Designing a minibinder against CheY

The target is the chemotaxis protein CheY from Thermodesulfobacteriota.

Target sequence: MTALAKKIRLLLVDDEDGYLEVLSKRLNKRNLNVTAINNGAEAIQALRKNDYDVAVVDLKMEDMDGIEVLKIFKKMDPSLEVIILTGHGSEQAAREGINMGAFDYLTKPCDLKVLLERIEAAMQAKN

Starting binder sequence: MSPEEFEALMERADVGVTEAFVTGDWEGLMDKFSVEELKVILAQLKTEGNSERIKKMIRQLKKVIKAASQ

Co-folded model of the target and the binder:
Amino acid sequence: MTALAKKIRLLLVDDEDGYLEVLSKRLNKRNLNVTAINNGAEAIQALRKNDYDVAVVDLKMEDMDGIEVLKIFKKMDPSLEVIILTGHGSEQAAREGINMGAFDYLTKPCDLKVLLERIEAAMQAKN
Amino acid sequence: MSPEEFEALMERADVGVTEAFVTGDWEGLMDKFSVEELKVILAQLKTEGNSERIKKMIRQLKKVIKAASQ
């Protein structure tokens, strides 16, 4: 990492605390700046207060549908690229998220290398 | 106002201001909050940060308060 390198500011939203903790630690070791949040309402407040480059959002959360979070995120900051993480059996909802402006979707469990590649791709797509 | 009343107001404000931001209907806040409540919300927003979203919320809320005070 160079002295001029800027870490990707990642907003990671998933209501499974164990998964969230492990994934956040792994991503931070790969030189991302991860803000990990376990519900949709707090994720919206985080975006209100702070700037992020990419968000990774779980579709199925107890408080809010991940598609609902995606829609709010894109209206609040159209430049934010959103990657949807989805469990098995939710692929149709994930494809709907693409139609609503998500950059991509990935199926859990997700290979860290694949996730990082899609985060970097989302970062390159920003203008 | 009591700490409990302040917390309840902030919870309502989080929903209402976000909805106004998303829909563009800022004047609808006058139906949800009193002028005094809007002033408290504005003061709180000024402490929350410097994102473009916070800056826009502050600008819009000032306009609503002015309109509601007429």
């Amino acid at each position: 990492m160079t002295a001029l390198a800027k870490k990707i500011r990642l907003l990671l939203v998933d209501d499974e605390d164990g998964y969230l903790e492990v994934l956040s630690k792994r991503l931070n070791k790969r030189n991302l700046n991860v803000t990990a949040i376990n519900n949709g309402a707090e994720a919206i407040q985080a975006l209100r207060k702070n700037d992020y480059d990419v968000a990774v959002v779980d579709l199925k959360m107890e408080d809010m549908d991940g598609i609902e979070v995606l829609k709010i995120f894109k209206k609040m900051d159209p430049s934010l690229e959103v990657i949807i993480l989805t469990g098995h059996g939710s692929e149709q909802a994930a494809r709907e998220g693409i139609n609503m402006g998500a950059f991509d979707y990935l199926t859990k469990p997700c290979d860290l290398k694949v996730l990082l590649e899609r985060i970097e791709a989302a970062m390159q797509a920003k203008n | 106002m009591s700490p409990e009343e302040f917390e309840a107001l902030m919870e309502r404000a989080d929903v209402g201001v976000t909805e106004a931001f998303v829909t563009g209907d800022w004047e609808g806040l006058m139906d949800k909050f009193s002028v005094e409540e809007l002033k408290v919300i504005l003061a709180q927003l000024k402490t929350e940060g410097n994102s473009e979203r916070i800056k826009k919320m502050i600008r819009q809320l000032k306009k609503v308060i002015k309109a509601a005070s007429q």

All structures and outcomes described here are computed predictions rather than measurements, and real binding may differ.

The first mutant changes binder Val22 to Gln, in helix 1, and the predicted effect is negative. Valine rests against target Lys75, whereas the glutamine mutant cannot be placed on the target with confidence. A polar amide may be a poor substitute for this small hydrophobic contact. The starting design remains the parent, the best design so far and the basis for the next mutation.

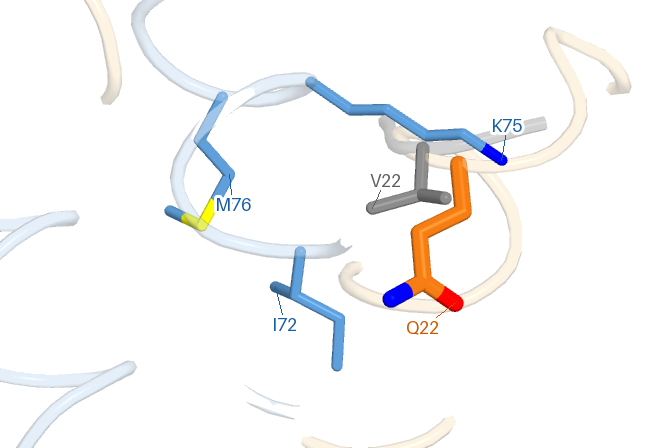
Val22 to Gln, overlaid on the parent's pose, with the old side chain in gray, the new one in orange, and target Ile72, Lys75 and Met76 in blue. Dashes in these pictures mark polar contacts in a single prediction; the description keeps to bonds found in a majority of the models.

Changing Met57 to Glu, in binder helix 4, gives a far better predicted binder. Methionine merely lies against target Arg48, while glutamate forms a salt bridge with it, and this pairing of opposite charges probably drives the gain. Elsewhere, binder Thr18 meets target Met76 and binder Ser51 meets target Lys49, although binder Glu48 and Ile54 lose their contacts with Arg48. This mutant becomes the parent.

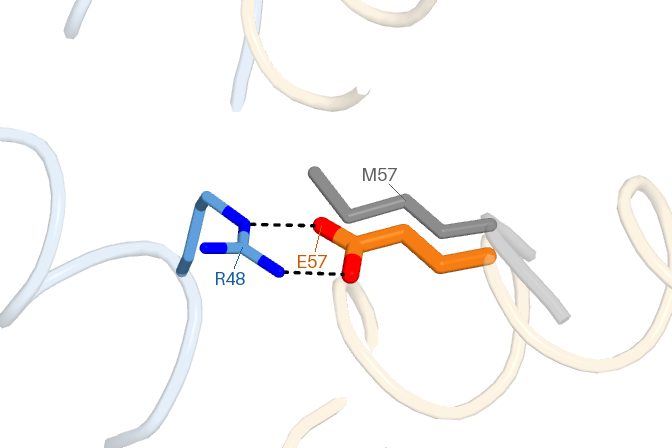
Met57 to Glu, shown with target Arg48.

Arg53 to Gln, also in binder helix 4, has a large negative predicted effect. Arginine donates hydrogen bonds to the backbone of target Leu47 and Asn50 and forms salt bridges with target Asp51 and Asp77. Glutamine still touches target Arg48 and Met76 but makes none of those polar interactions, presumably because it is shorter and uncharged.

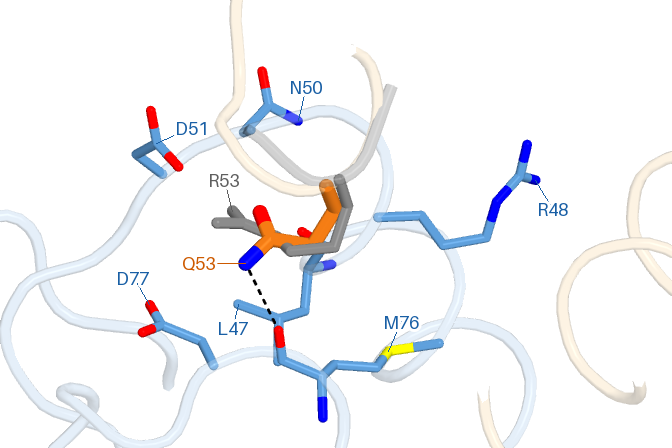
Arg53 to Gln among target Leu47, Arg48, Asn50, Asp51, Met76 and Asp77.

In binder helix 3, Leu45 to Phe leaves predicted binding about the same. Both side chains only graze target Arg48, so the aromatic ring appears to add little useful surface. A new backbone hydrogen bond between binder Ile54 and target Arg48 brings no evident benefit, and the parent is kept.

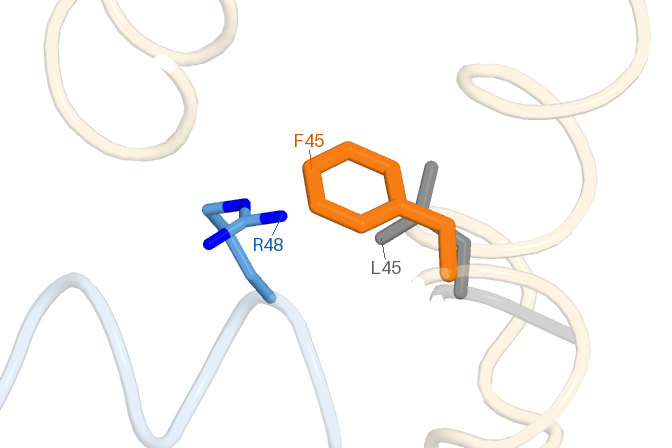
Leu45 to Phe beside target Arg48.

The mutation Glu52 to Gln, in binder helix 4, is predicted to be neutral. Either residue makes only marginal contact with target Asp51. Removing a negative charge near an aspartate might relieve repulsion, but these side chains seem to interact too little for that to matter.

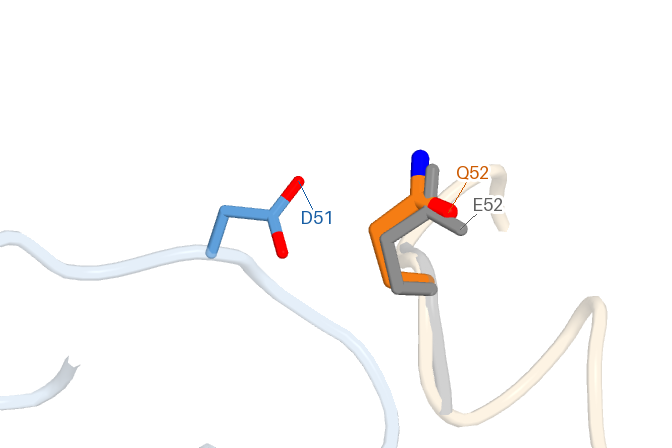
Glu52 to Gln beside target Asp51.

Ser51 to His, in the binder loop before helix 4, yields a far poorer predicted binder. Serine hydrogen-bonds to the backbone of target Arg48 and fits against target Lys49 and Asn50. Histidine keeps the latter contacts but trades the backbone bond for one to target Asp51, and binder Thr18 loses touch with target Met76. The bulkier ring apparently cannot replace a small hydroxyl close to the target's main chain.

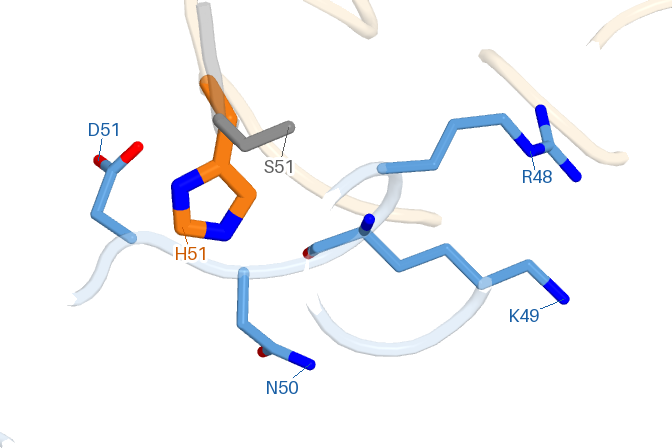
Ser51 to His, with target Arg48, Lys49, Asn50 and Asp51.

Changing binder Val22 to Ile makes no appreciable difference to predicted binding. In the current parent, valine sits against target Ile72, and isoleucine does likewise, although the contact between binder Thr18 and target Met76 is lost. Either branched hydrophobic residue seems adequate here, and valine stays.

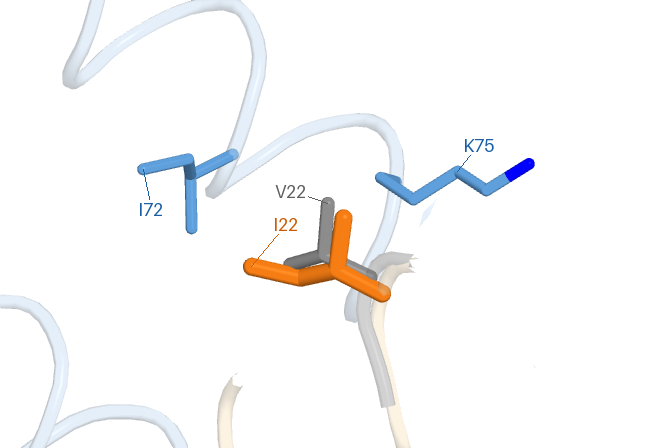
Val22 to Ile near target Ile72 and Lys75.

For binder Glu57 to Trp, the predicted effect is strongly negative. The parent has a salt bridge to target Arg48, while the mutant has no reliably predicted binding arrangement. Tryptophan can stack against arginine in other settings, but here it probably adds too much bulk while removing a hydrogen-bond acceptor.

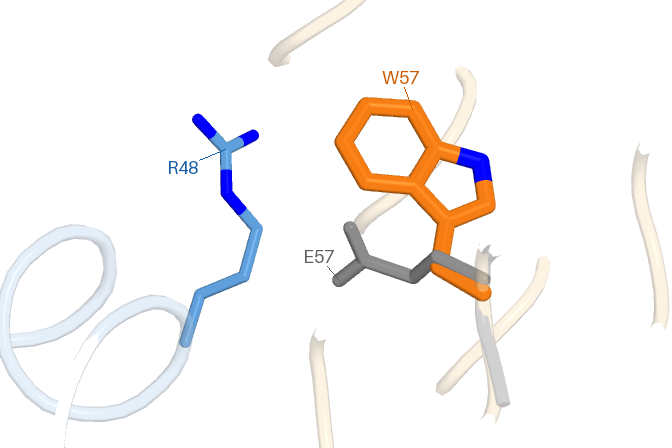
Glu57 to Trp, shown with target Arg48.

Ile54 to Met, in binder helix 4, is about level with the parent in predicted binding. Isoleucine contacts target Lys49, and the more flexible methionine reaches target Arg48 as well, while binder Thr18 parts from target Met76. The exchange offers no net advantage and is not carried forward.

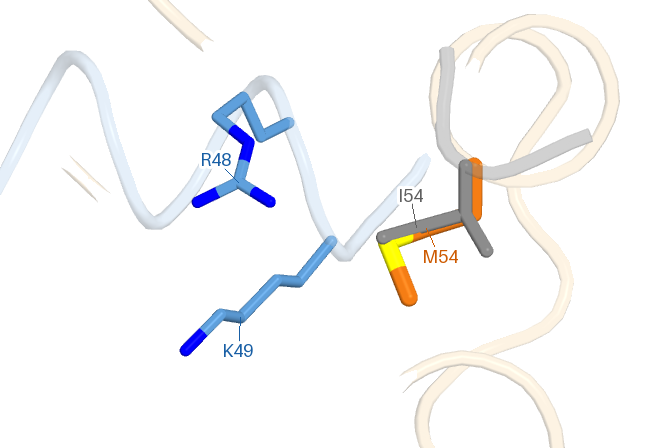
Ile54 to Met beside target Arg48 and Lys49.

A far poorer predicted binder results from changing Ser51 to Tyr in the binder loop. Serine's hydrogen bond to the backbone of target Arg48 requires a close approach, and with tyrosine the binder's placement becomes uncertain. Tyrosine also has a hydroxyl, but carries it at the far end of a ring. Together with the histidine mutant, this suggests that the position needs a small side chain.

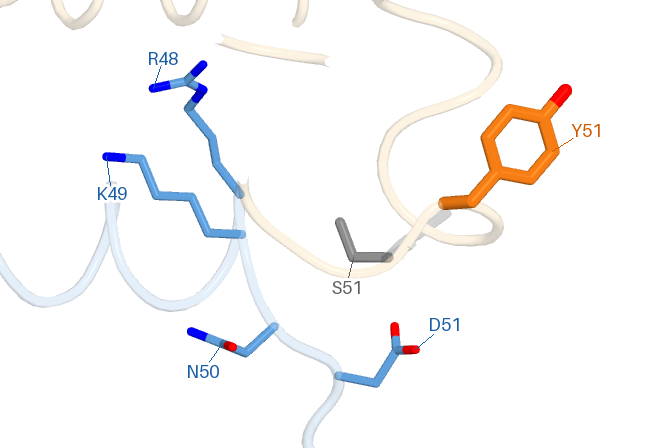
Ser51 to Tyr, overlaid on the parent's pose, with target Arg48, Lys49, Asn50 and Asp51.

Asp14 to Asn, in binder helix 1, has a positive predicted effect. Both residues lie against target Gln45, but the salt bridge to target Arg48 becomes a hydrogen bond, and binder Thr18 loses its contact with target Met76. One possible reading is that Arg48, already paired with binder Glu57, has little use for another carboxylate, and a neutral amide is easier to withdraw from water. This mutant is the new parent.

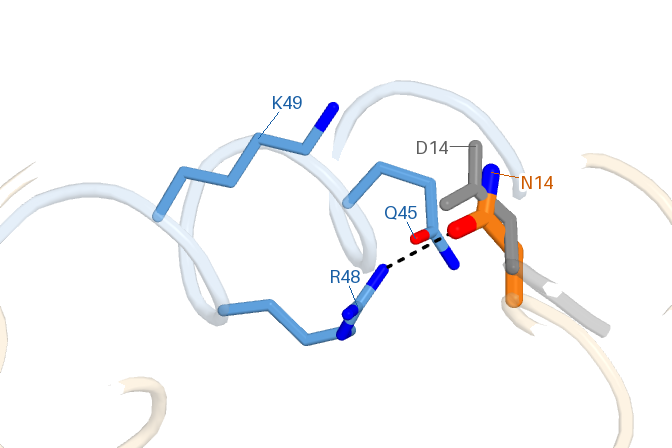
Asp14 to Asn, with target Gln45, Arg48 and Lys49.

Predicted binding is essentially unchanged by Glu48 to Thr in binder helix 3. Threonine settles against target Lys49, which glutamate only brushes, but binder Ile54 loses its own contact with that lysine. The two changes may cancel, and glutamate is retained.

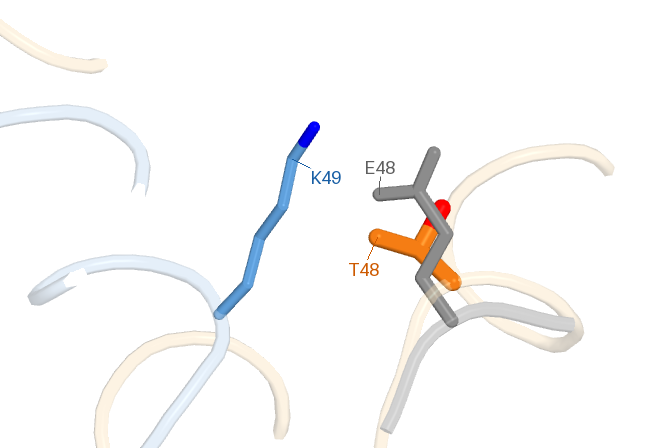
Glu48 to Thr beside target Lys49.

Lengthening binder Asn14 to Gln has a neutral predicted effect. Glutamine maintains the contact with target Gln45 but lacks the hydrogen bond to target Arg48. That bond therefore seems dispensable, and the advantage of asparagine over aspartate may lie in the loss of charge. The parent keeps Asn14.

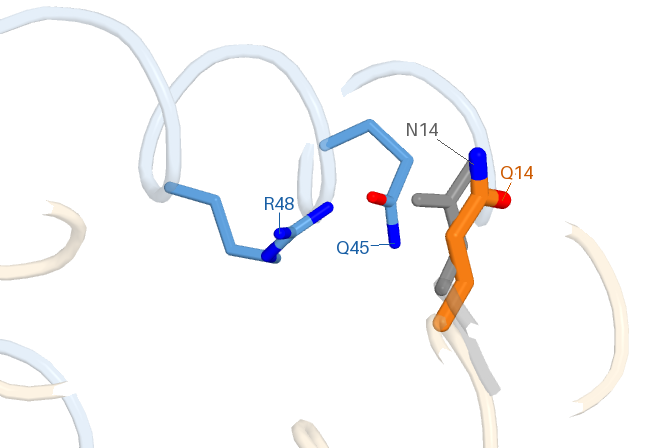
Asn14 to Gln near target Gln45 and Arg48.

The mutant with binder Arg53 changed to Lys is a poorer predicted binder. The contacts do not explain this, since lysine retains the hydrogen bonds to the backbone of target Leu47 and Asn50, the salt bridges to target Asp51 and Asp77, and the same packing partners. Arginine's broad, flat guanidinium group may serve these acceptors with better geometry. The penalty is milder than with glutamine, consistent with a role for positive charge.

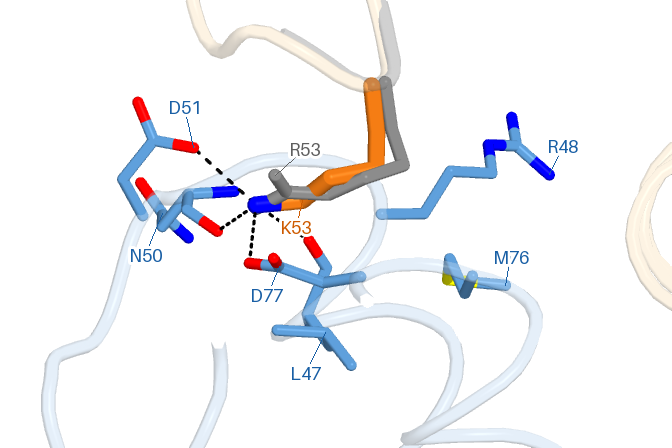
Arg53 to Lys among target Leu47, Arg48, Asn50, Asp51, Met76 and Asp77.

Changing binder Ile54 to Trp has a strongly negative predicted effect. Isoleucine rests on target Lys49, whereas no dependable model of the complex emerges with tryptophan. Since methionine is tolerated here, the likely difficulty is the size and rigidity of the indole ring.

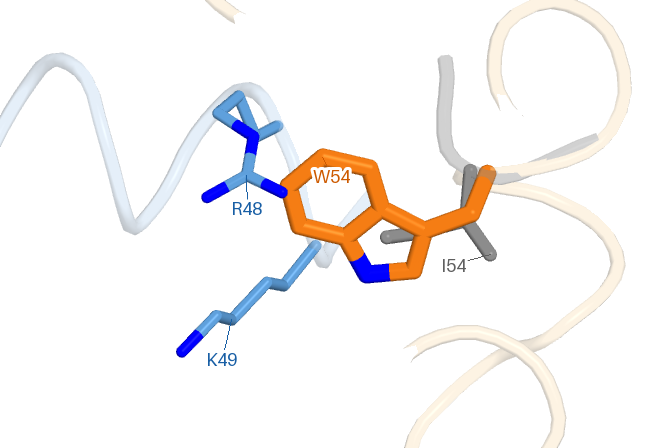
Ile54 to Trp, overlaid on the parent's pose, with target Arg48 and Lys49.

Leu45 to Ser, in binder helix 3, produces a better predicted binder. Serine, like leucine and phenylalanine, hardly reaches target Arg48, so its own contacts do not account for the gain. Elsewhere, binder Glu48 regains its salt bridge to target Arg48 and leans on target Lys49, and binder Val22 meets target Lys75. Meanwhile, binder Asn14 loses its hydrogen bond to Arg48, and binder Ile54 leaves Lys49. The smaller residue may let the helices settle differently against the target. The mutation is carried into the parent.

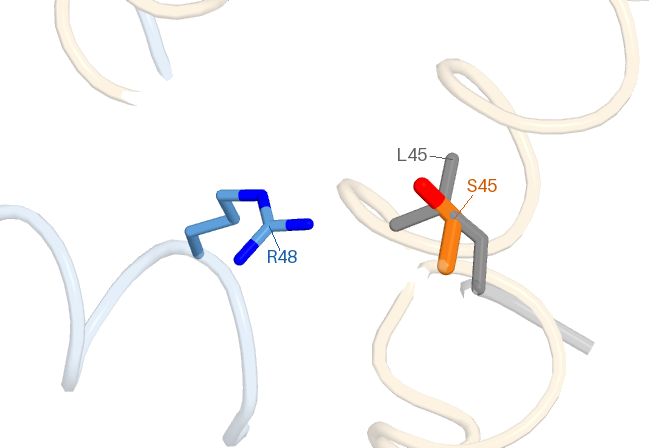
Leu45 to Ser beside target Arg48.

With binder Glu57 changed to Gln, predicted binding stays about the same. The salt bridge to target Arg48 becomes a hydrogen bond. In binder helix 1, Asn14 and Thr18 gain hydrogen bonds to target Arg48 and Gln45, respectively, and Phe21 comes against Arg48. A neutral acceptor thus seems sufficient at position 57, perhaps helped by these additions. The parent keeps glutamate.

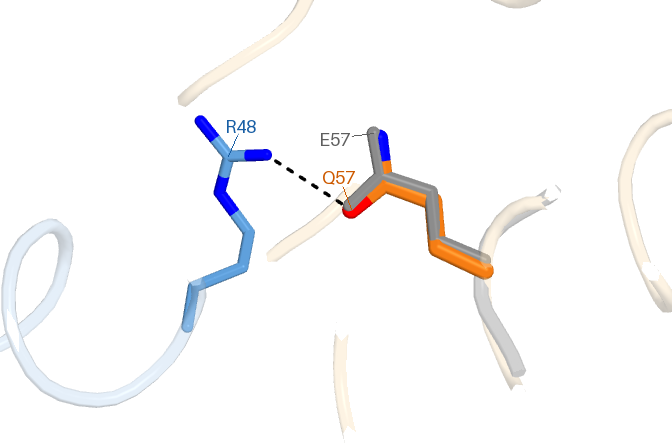
Glu57 to Gln, shown with target Arg48.

The best design overall combines Asp14 to Asn, Leu45 to Ser and Met57 to Glu. It is a far better predicted binder than the starting design, and its interface is modelled with confidence.

Final binder sequence: MSPEEFEALMERANVGVTEAFVTGDWEGLMDKFSVEELKVILAQSKTEGNSERIKKEIRQLKKVIKAASQ

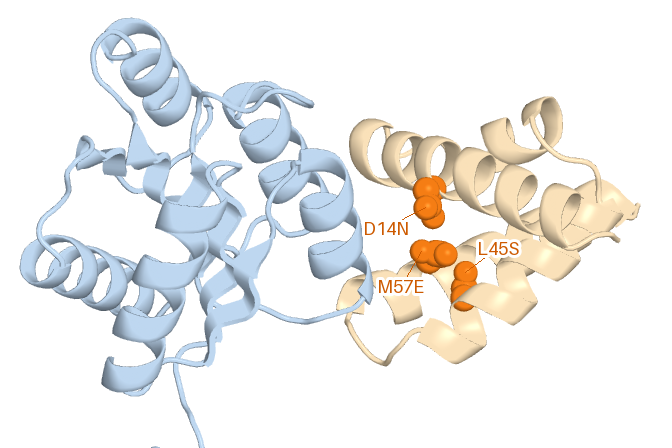
The final complex, with the target in pale blue, the binder in pale orange, and the side chains that differ from the start as orange spheres.

Against this surface of CheY, the predictions favor a binder that makes well-fitted polar contacts around target Arg48. Binder position 53 is best served by arginine, which links the backbone of target Leu47 and Asn50 with target Asp51 and Asp77. Binder position 51 favors a small serine that can reach the backbone of Arg48, and position 57 favors glutamate or glutamine to accept a hydrogen bond from that arginine's side chain.

Around this center, the predictions favor a neutral amide at binder position 14, beside target Gln45, and valine or isoleucine at position 22, near target Ile72 and Lys75. Isoleucine or methionine suits binder position 54, and serine is preferred to large hydrophobic residues at position 45, probably for indirect reasons. Binder Thr18 and Phe21 cover target Ile44 and Met76, though neither is varied here, while binder positions 48 and 52 tolerate the neutral replacements tried. The substitutions to avoid in the binder are bulky rings at positions 51, 54 and 57, methionine at 57, glutamine at 22, and glutamine or even lysine in place of Arg53.